# Nanobody design against a bacterial nucleotidyltransferase domain

The target was a bacterial nucleotidyltransferase domain protein. Its site combined helices, loops and strands, with acidic and hydrophobic side chains close together.

Target sequence: MPINEEILKIKDIILNSVDCERIYLFGSYAYGTPTADSDYDFYVVLKDDFPEKPIIAMEMINRSLMNFNTRMPIDVLANYKNRFEYRSSQPTIERKINKEGILLYG

Starting nanobody (VHH): QVQLVESGGGLVQAGGSLRLSCAASGYTSSIYAVGWFRQAPGKEREGVAAMYYKYELTLYADSVKGRFTISRDKGKNTVYLQMDSLKPEDTATYYCAAQSRLSRGLFWEQWGQGTQVTVSS

Structure prediction before any mutation:
């Protein structure tokens, strides 16, 4: 799946916003079926010692993306590494992301 | 706030089938995902199946793949778990749980009270 320049710019903005272990691209842009209504979907694996709750991390990232001009909606999920790994052991979206997402950072 | 109520549990012979229902009420437009979990006495609760609404994604535990099917009736705010080819090992209390769009999928934050499934040999 081609990683376009917008996706890479968003990844860099995320890296500058929060201290994280990994950034995944998931959803249609990762799995090869984007449509005109598709989002860019990112999952951020935060360090376990990240000092804020994951909801706050997502707010920090969204604030940093506020002025980024793109026609595509950007959806960002985040969780601590230990929670991501636990959920990856269960039938969850994290398992799908861990197995089939595109690792952009980490 | 969302409320979840399970139904459809019961006693069934091995090889049989049951369909569980998870009826959602309250602020149901906020639901991001519904999952089915189970817990047998003396064991940890485990995920069985999940449906993520935005992605139309369904996922299954390896132990139930090919035997269980999660589905949704959008008009009734109800998620189903069709359980076929049941085994004694499937005996457990089954719970449905929901993730909210407001929490961005961080937790399974709303839980039903559970429904018992017993599979006799």
């Amino acid at each position: 799946m081609p990683i376009n320049e917008e996706i890479l710019k968003i990844k860099d903005i995320i890296l500058n916003s929060v201290d994280c272990e990994r950034i995944y691209l998931f959803g249609s842009y990762a799995y090869g079926t984007p449509t005109a209504d598709s989002d860019y979907d990112f999952y951020v694996v935060l360090k376990d010692d990240f000092p804020e709750k994951p909801i706050i991390a997502m707010e920090m990232i969204n604030r940093s993306l506020m002025n980024f001009n793109t026609r595509m909606p950007i959806d960002v999920l985040a969780n601590y590494k230990n929670r991501f790994e636990y959920r990856s052991s269960q039938p969850t979206i994290e398992r799908k992301i861990n197995k089939e997402g595109i690792l952009l950072y980490g | 706030q969302v409320q979840l109520v399970e139904s459809g549990g019961g006693l069934v012979q091995a090889g049989g089938s049951l369909r569980l229902s998870c009826a959602a009420s309250g602020y149901t437009s906020s639901i991001y995902a519904v999952g089915w979990f189970r817990q047998a006495p003396g064991k940890e609760r485990e995920g069985v199946a999940a449906m993520y609404y935005k992605y139309e994604l369904t996922l299954y535990a390896d132990s139930v793949k090919g035997r269980f099917t999660i589905s949704r009736d959008k008009g009734k705010n109800t998620v189903y778990l069709q359980m076929d080819s049941l085994k004694p090992e499937d005996t457990a209390t089954y719970y449905c749980a929901a993730q909210s769009r407001l929490s961005r999928g961080l937790f399974w934050e709303q839980w039903g009270q559970g429904t018992q499934v017993t599979v006799s040999s």

Every structure and every verdict on binding here came from prediction, not measurement. Residues are numbered sequentially along each chain, not by an antibody scheme. All mutations were in the binder, and each variant was compared with its parent, the best design up to that point.

## CDR3 and CDR1

The first variant combined G105->R and L106->S. Both original residues hydrogen-bonded through their backbones to target R87, and L106 lay against target P54, I55 and M58. The predicted outcome was a large loss of binding. No reliable pose emerged, and the pair was dropped. Added bulk and charge near R87, or the loss of a hydrophobic side chain, could each have been responsible.

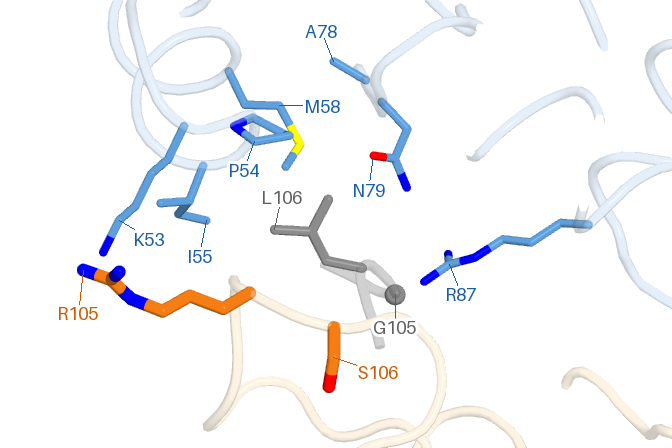
G105->R and L106->S laid onto the parent's pose near target P54, I55, M58 and R87, with old side chains gray, new ones orange and target residues blue. Dashes in these pictures mark polar contacts in a single prediction; the discussion ignores those that don't recur across predictions.

Y32->F removed the hydroxyl from a CDR1 ring that only grazed target L77. According to the structural model, it greatly increased binding, and it was carried forward. F32 also just grazed L77, so the contacts did not explain the gain, though a less polar ring may suit a leucine neighbor.

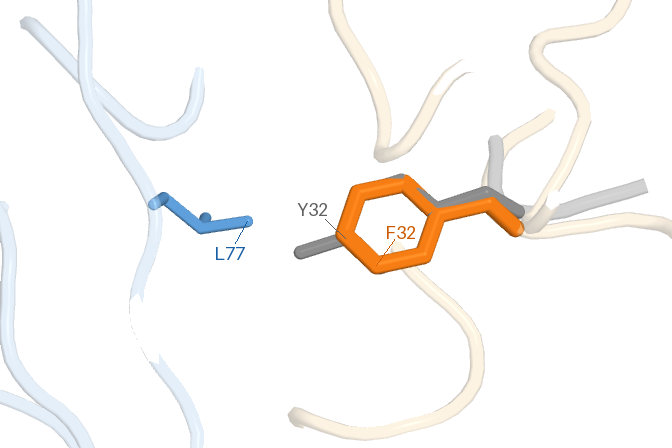
Y32->F beside target L77.

Q99->E changed a CDR3 residue with no stable target contact. The result was likely a better binder and became the parent. E99 formed a salt bridge with target R87, a plausible source of the gain. The loop also shifted: binder R104 and L106 left target I55, R104 met target L77, and the G105 backbone switched from target R87 to N79.

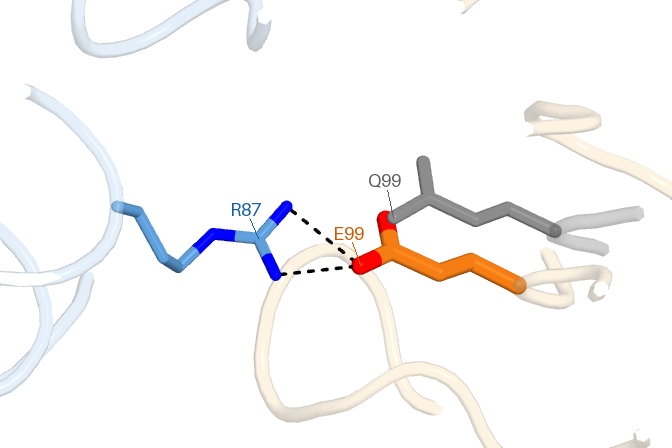
Q99->E beside target R87.

## CDR2 and its neighbors

The next variant paired the reversion F32->Y with L57->Q. In this parent F32 rested on target L77, and L57 on target I93 and K96. The variant was predicted to bind less favorably than the parent and was discarded. Q57 kept both partners, while Y32 only brushed L77. This agreed with the earlier preference for F32, although a more polar residue at 57 may also have had a cost.

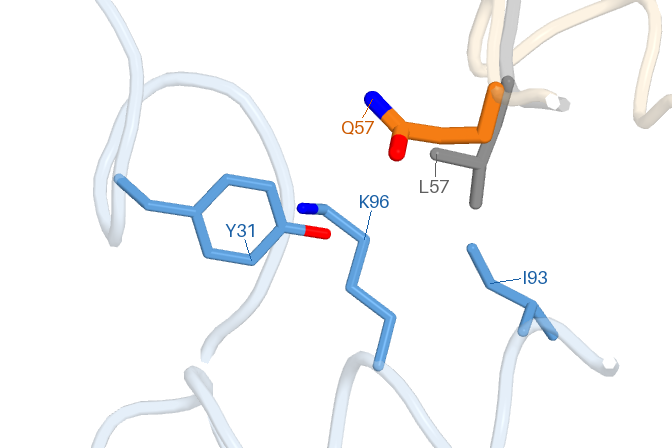
L57->Q near target Y31, I93 and K96.

Y52->W enlarged a CDR2 ring that packed against target T92 and I93 and hydrogen-bonded to the I93 backbone. The bottom line of the prediction was much poorer binding. Tryptophan kept the packing but lost the hydrogen bond, and binder Y55 and R104 came off target L77. A larger ring apparently could not replace the tyrosine's polar contact.

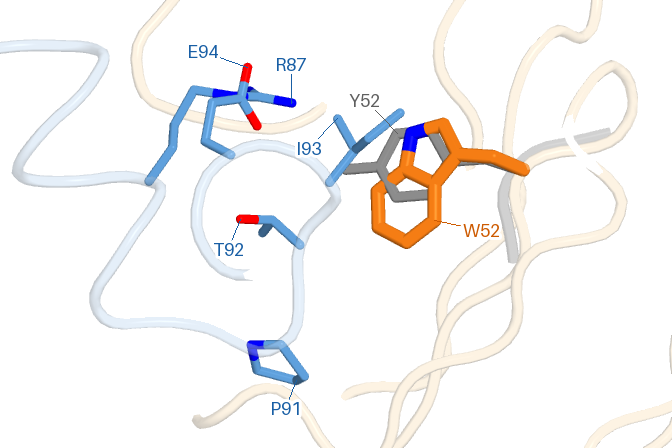
Y52->W among target R87, P91, T92, I93 and E94.

Y52->L put an aliphatic side chain in place of the same contacts with target T92 and I93. For this variant, the predicted affinity declined. Leucine retained only I93 and nearby contacts rearranged, suggesting that hydrophobicity alone was insufficient.

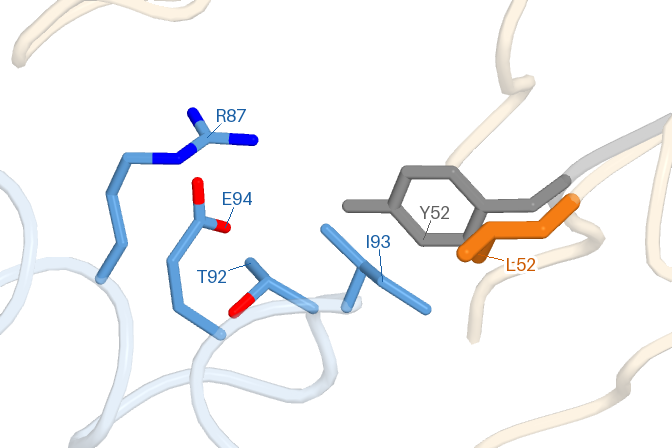
Y52->L near target T92, I93 and E94.

Y52->Q replaced that tyrosine with a flexible amide. The computed outcome was a loss of binding. Glutamine lay against target I93 but missed both T92 and the backbone hydrogen bond, so the position probably needed a polar group held at the right distance. Y52 stayed in the parent.

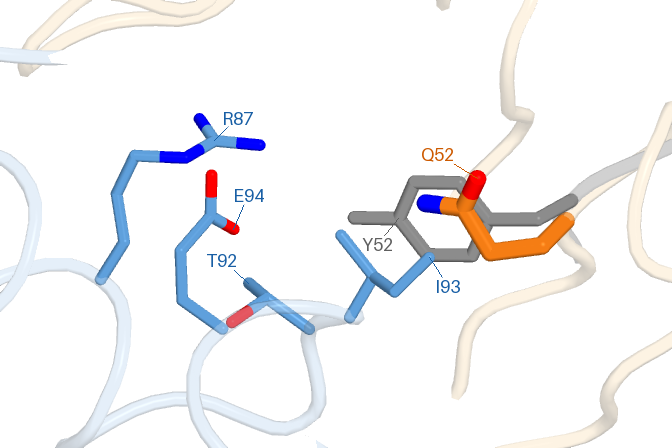
Y52->Q near target T92, I93 and E94.

## CDR3 and the flank of CDR2

G105->N added a side chain where the binder's backbone bonded to target N79. According to the model, it left binding essentially unaffected, and G105 was retained. N105 made only glancing contact with target N79 and R83, while binder L106 gained target Y43 and N79 and R104 lost target L77. These exchanges may have balanced out.

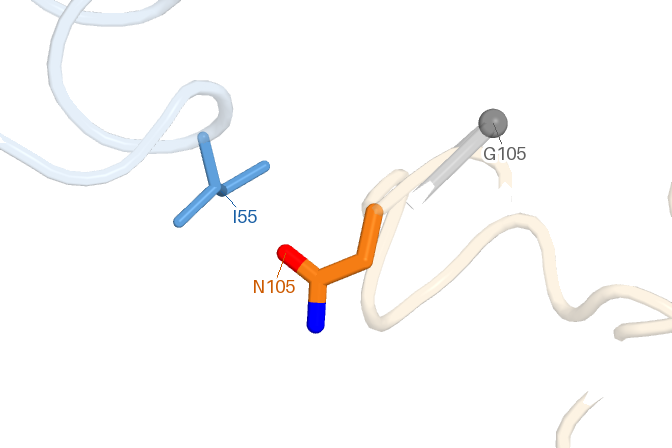
G105->N near target I55, with the parent laid onto the new pose.

L59->Y came with L102->T. L59 covered target P91, T92 and K96, whereas L102 hardly reached target I55. The pair was likely a far poorer binder and was not kept. T102 settled against I55, but Y59 held only P91. A rigid ring may have fitted this patch badly, though neither mutation was tested alone.

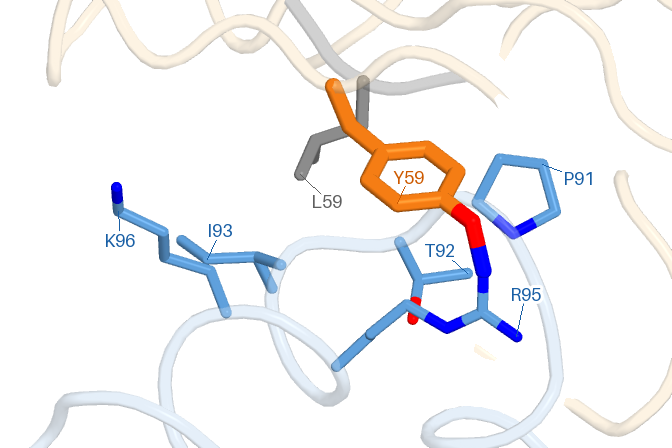
L59->Y near target P91, T92, R95 and K96.

R104->Y replaced an arginine that leaned on target L77. The variant was predicted to bind about as favorably as the parent, which stayed in place. Y104 preserved the L77 contact and made backbone hydrogen bonds to target N79 and R83, while binder G105 lost its bond to N79. A positive charge thus seemed dispensable at 104.

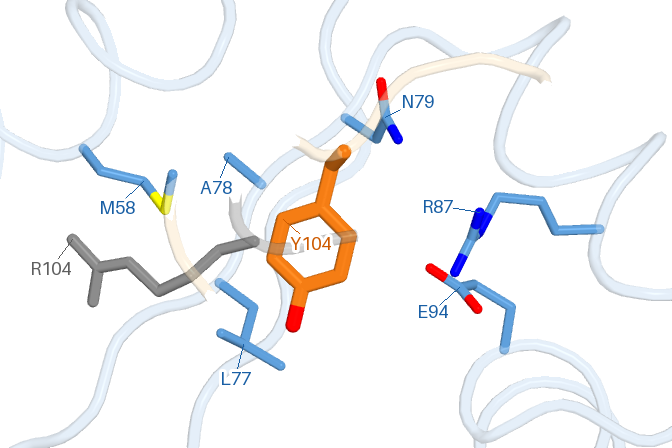
R104->Y near target L77, N79, R87 and E94, with the parent laid onto the new pose.

L102->M altered the residue at the fringe of target I55. The bottom line was no real change in predicted binding, and L102 remained. Methionine was equally peripheral, which probably explained the indifference.

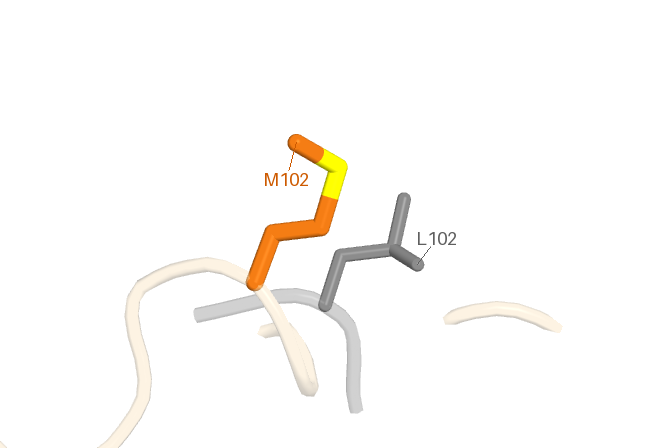
L102->M, with no target residue close enough to be drawn.

## The surface around target I93 and L77

Y52->D and L57->G together changed two residues that contacted target I93, with Y52 also reaching T92 and L57 reaching K96. The predicted affinity declined steeply, and the variant was rejected. It had no dependable pose. Both mutations stripped away nonpolar surface that had covered I93, a likely cause, but their shares could not be separated.

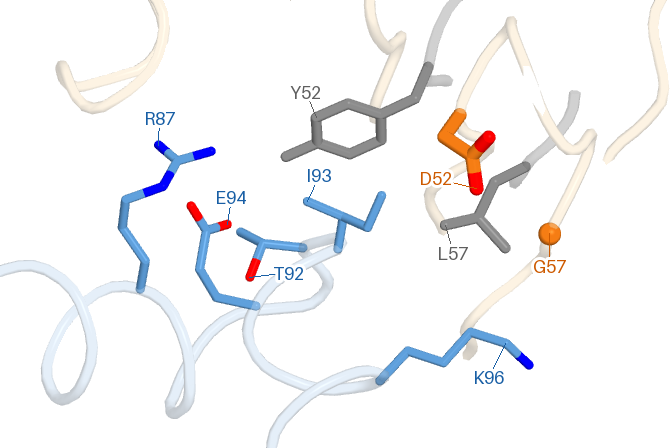
Y52->D and L57->G near target T92, I93, E94 and K96.

Y55->L was combined with L102->Q. Binder Y55 packed against target F26, L77 and I93 and hydrogen-bonded to target D75, while L102 skimmed target I55. The modelled outcome was no real change in binding, so the parent stood. L55 kept F26 and I93 but not L77 or the hydrogen bond, and binder K54 lost its salt bridge to D75. New contacts may have compensated: Q102 met target I55, binder R101 reached target L77, and R104 bonded to target A78 and N79.

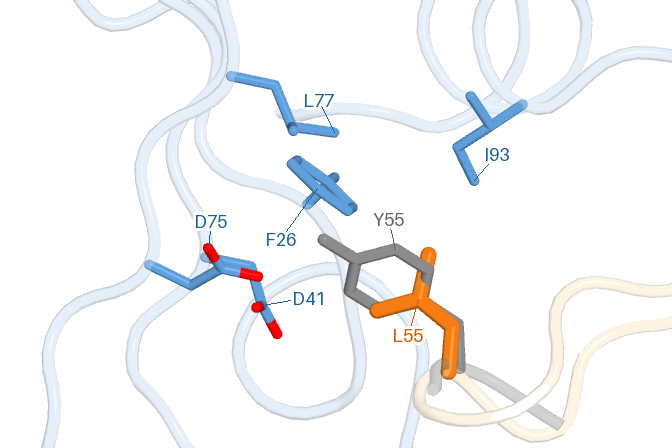
Y55->L near target F26, D75, L77 and I93.

Y55->I and R104->K changed that same tyrosine and the arginine beside it on target L77. According to the model, they sharply decreased binding, and both were discarded. The new isoleucine touched only target I93, and K104 moved to target I55 and M58. Giving up target F26 and L77 together may have been costly, though neither mutation could be singled out.

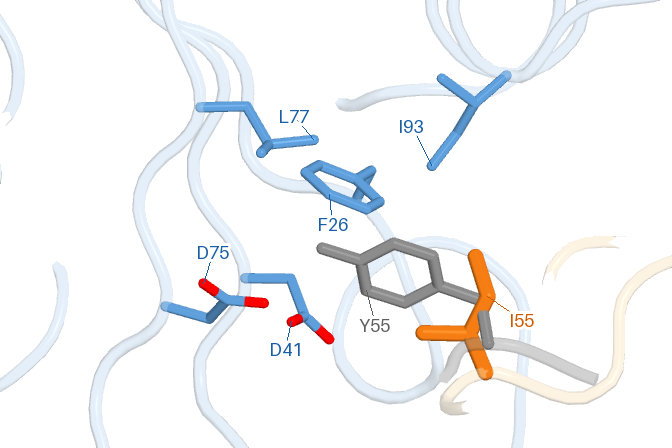
Y55->I near target F26, D75, L77 and I93.

## The surface around target R87 and P91

E99->L removed the carboxylate paired with target R87. The result was likely a much poorer binder, and E99 was kept. Leucine scarcely touched the arginine and could not form a salt bridge. Together with the earlier glutamine, this pointed to negative charge as the useful property here.

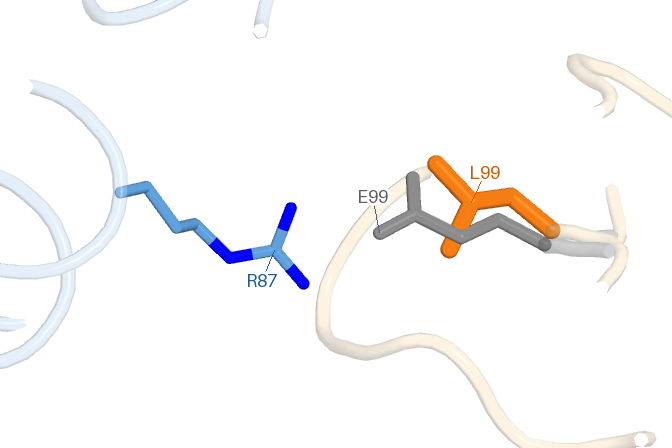
E99->L beside target R87.

L59->M was paired with L106->I. In the parent, L59 contacted target P91, T92 and K96, and L106 contacted target P54. The variant was predicted to bind more favorably and became the new parent. M59 kept the leucine's partners and added target R95, while I106 moved onto target R83 and Y86. Binder R101 and R104 also gained contacts along the target strand from L77 to N79, although binder Y60 and G105 lost backbone hydrogen bonds. Methionine's flexibility and the repacked CDR3 could both have helped.

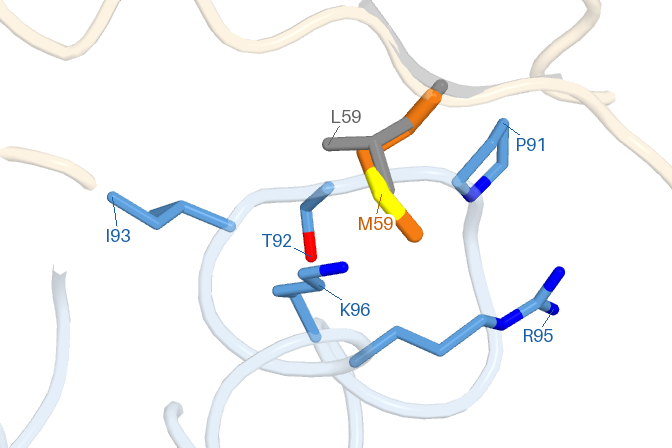
L59->M near target P91, T92, R95 and K96.

Y52->H put a smaller, more polar ring in place of the tyrosine that lay on target T92 and I93 and bonded to the I93 backbone. The bottom line was far poorer predicted binding, so Y52 stayed. The model found no convincing pose. Histidine may have lacked the reach to provide both the packing and the hydrogen bond.

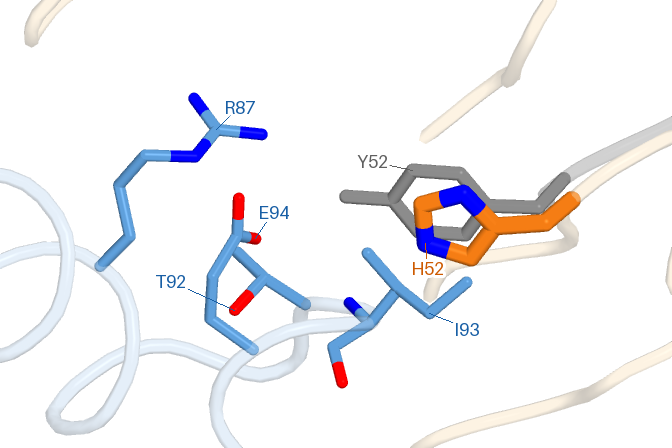
Y52->H near target R87, T92, I93 and E94.

## The whole interface

The best design carried Y32->F, L59->M, Q99->E and L106->I. It was predicted to bind far better than the starting nanobody, with a confidently modelled interface.

Final sequence: QVQLVESGGGLVQAGGSLRLSCAASGYTSSIFAVGWFRQAPGKEREGVAAMYYKYELTMYADSVKGRFTISRDKGKNTVYLQMDSLKPEDTATYYCAAESRLSRGIFWEQWGQGTQVTVSS

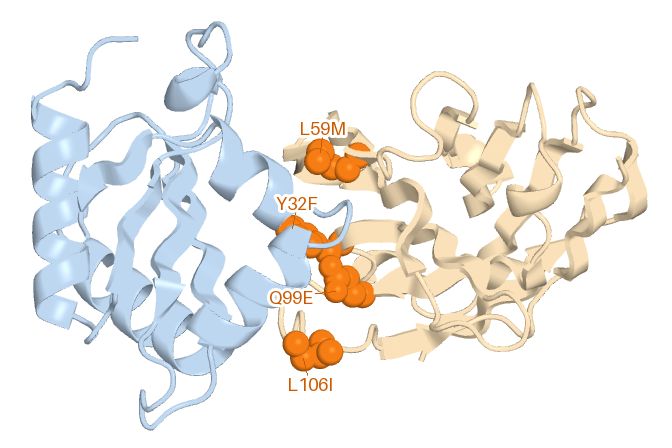
The final complex, with the target pale blue, the binder pale orange and side chains that differ from the start as orange spheres.

The predictions favored tyrosine at binder position 52, covering target T92 and I93 and bonding to the I93 backbone. They also favored an acid at 99 opposite target R87, and phenylalanine over tyrosine at 32 beside target L77. Flexible M59 across target P91, T92, R95 and K96 and hydrophobic I106 against target R83 and Y86 were favored as a pair.

In the final model, binder Y55 and L57 completed the hydrophobic cover over target F26, L77 and I93. Basic side chains met the target's acids: binder K54 paired with D39 and D75, R101 with D75, and R104 with E94. Binder positions 102, 104 and 105 nevertheless accepted methionine, tyrosine and asparagine, respectively, with little predicted change.

The predictions argued against replacing Y52 or removing the charge at 99. They also disfavored paired mutations that took nonpolar cover off the target's hydrophobic patches, and those that included tyrosine at 59 or arginine at 105.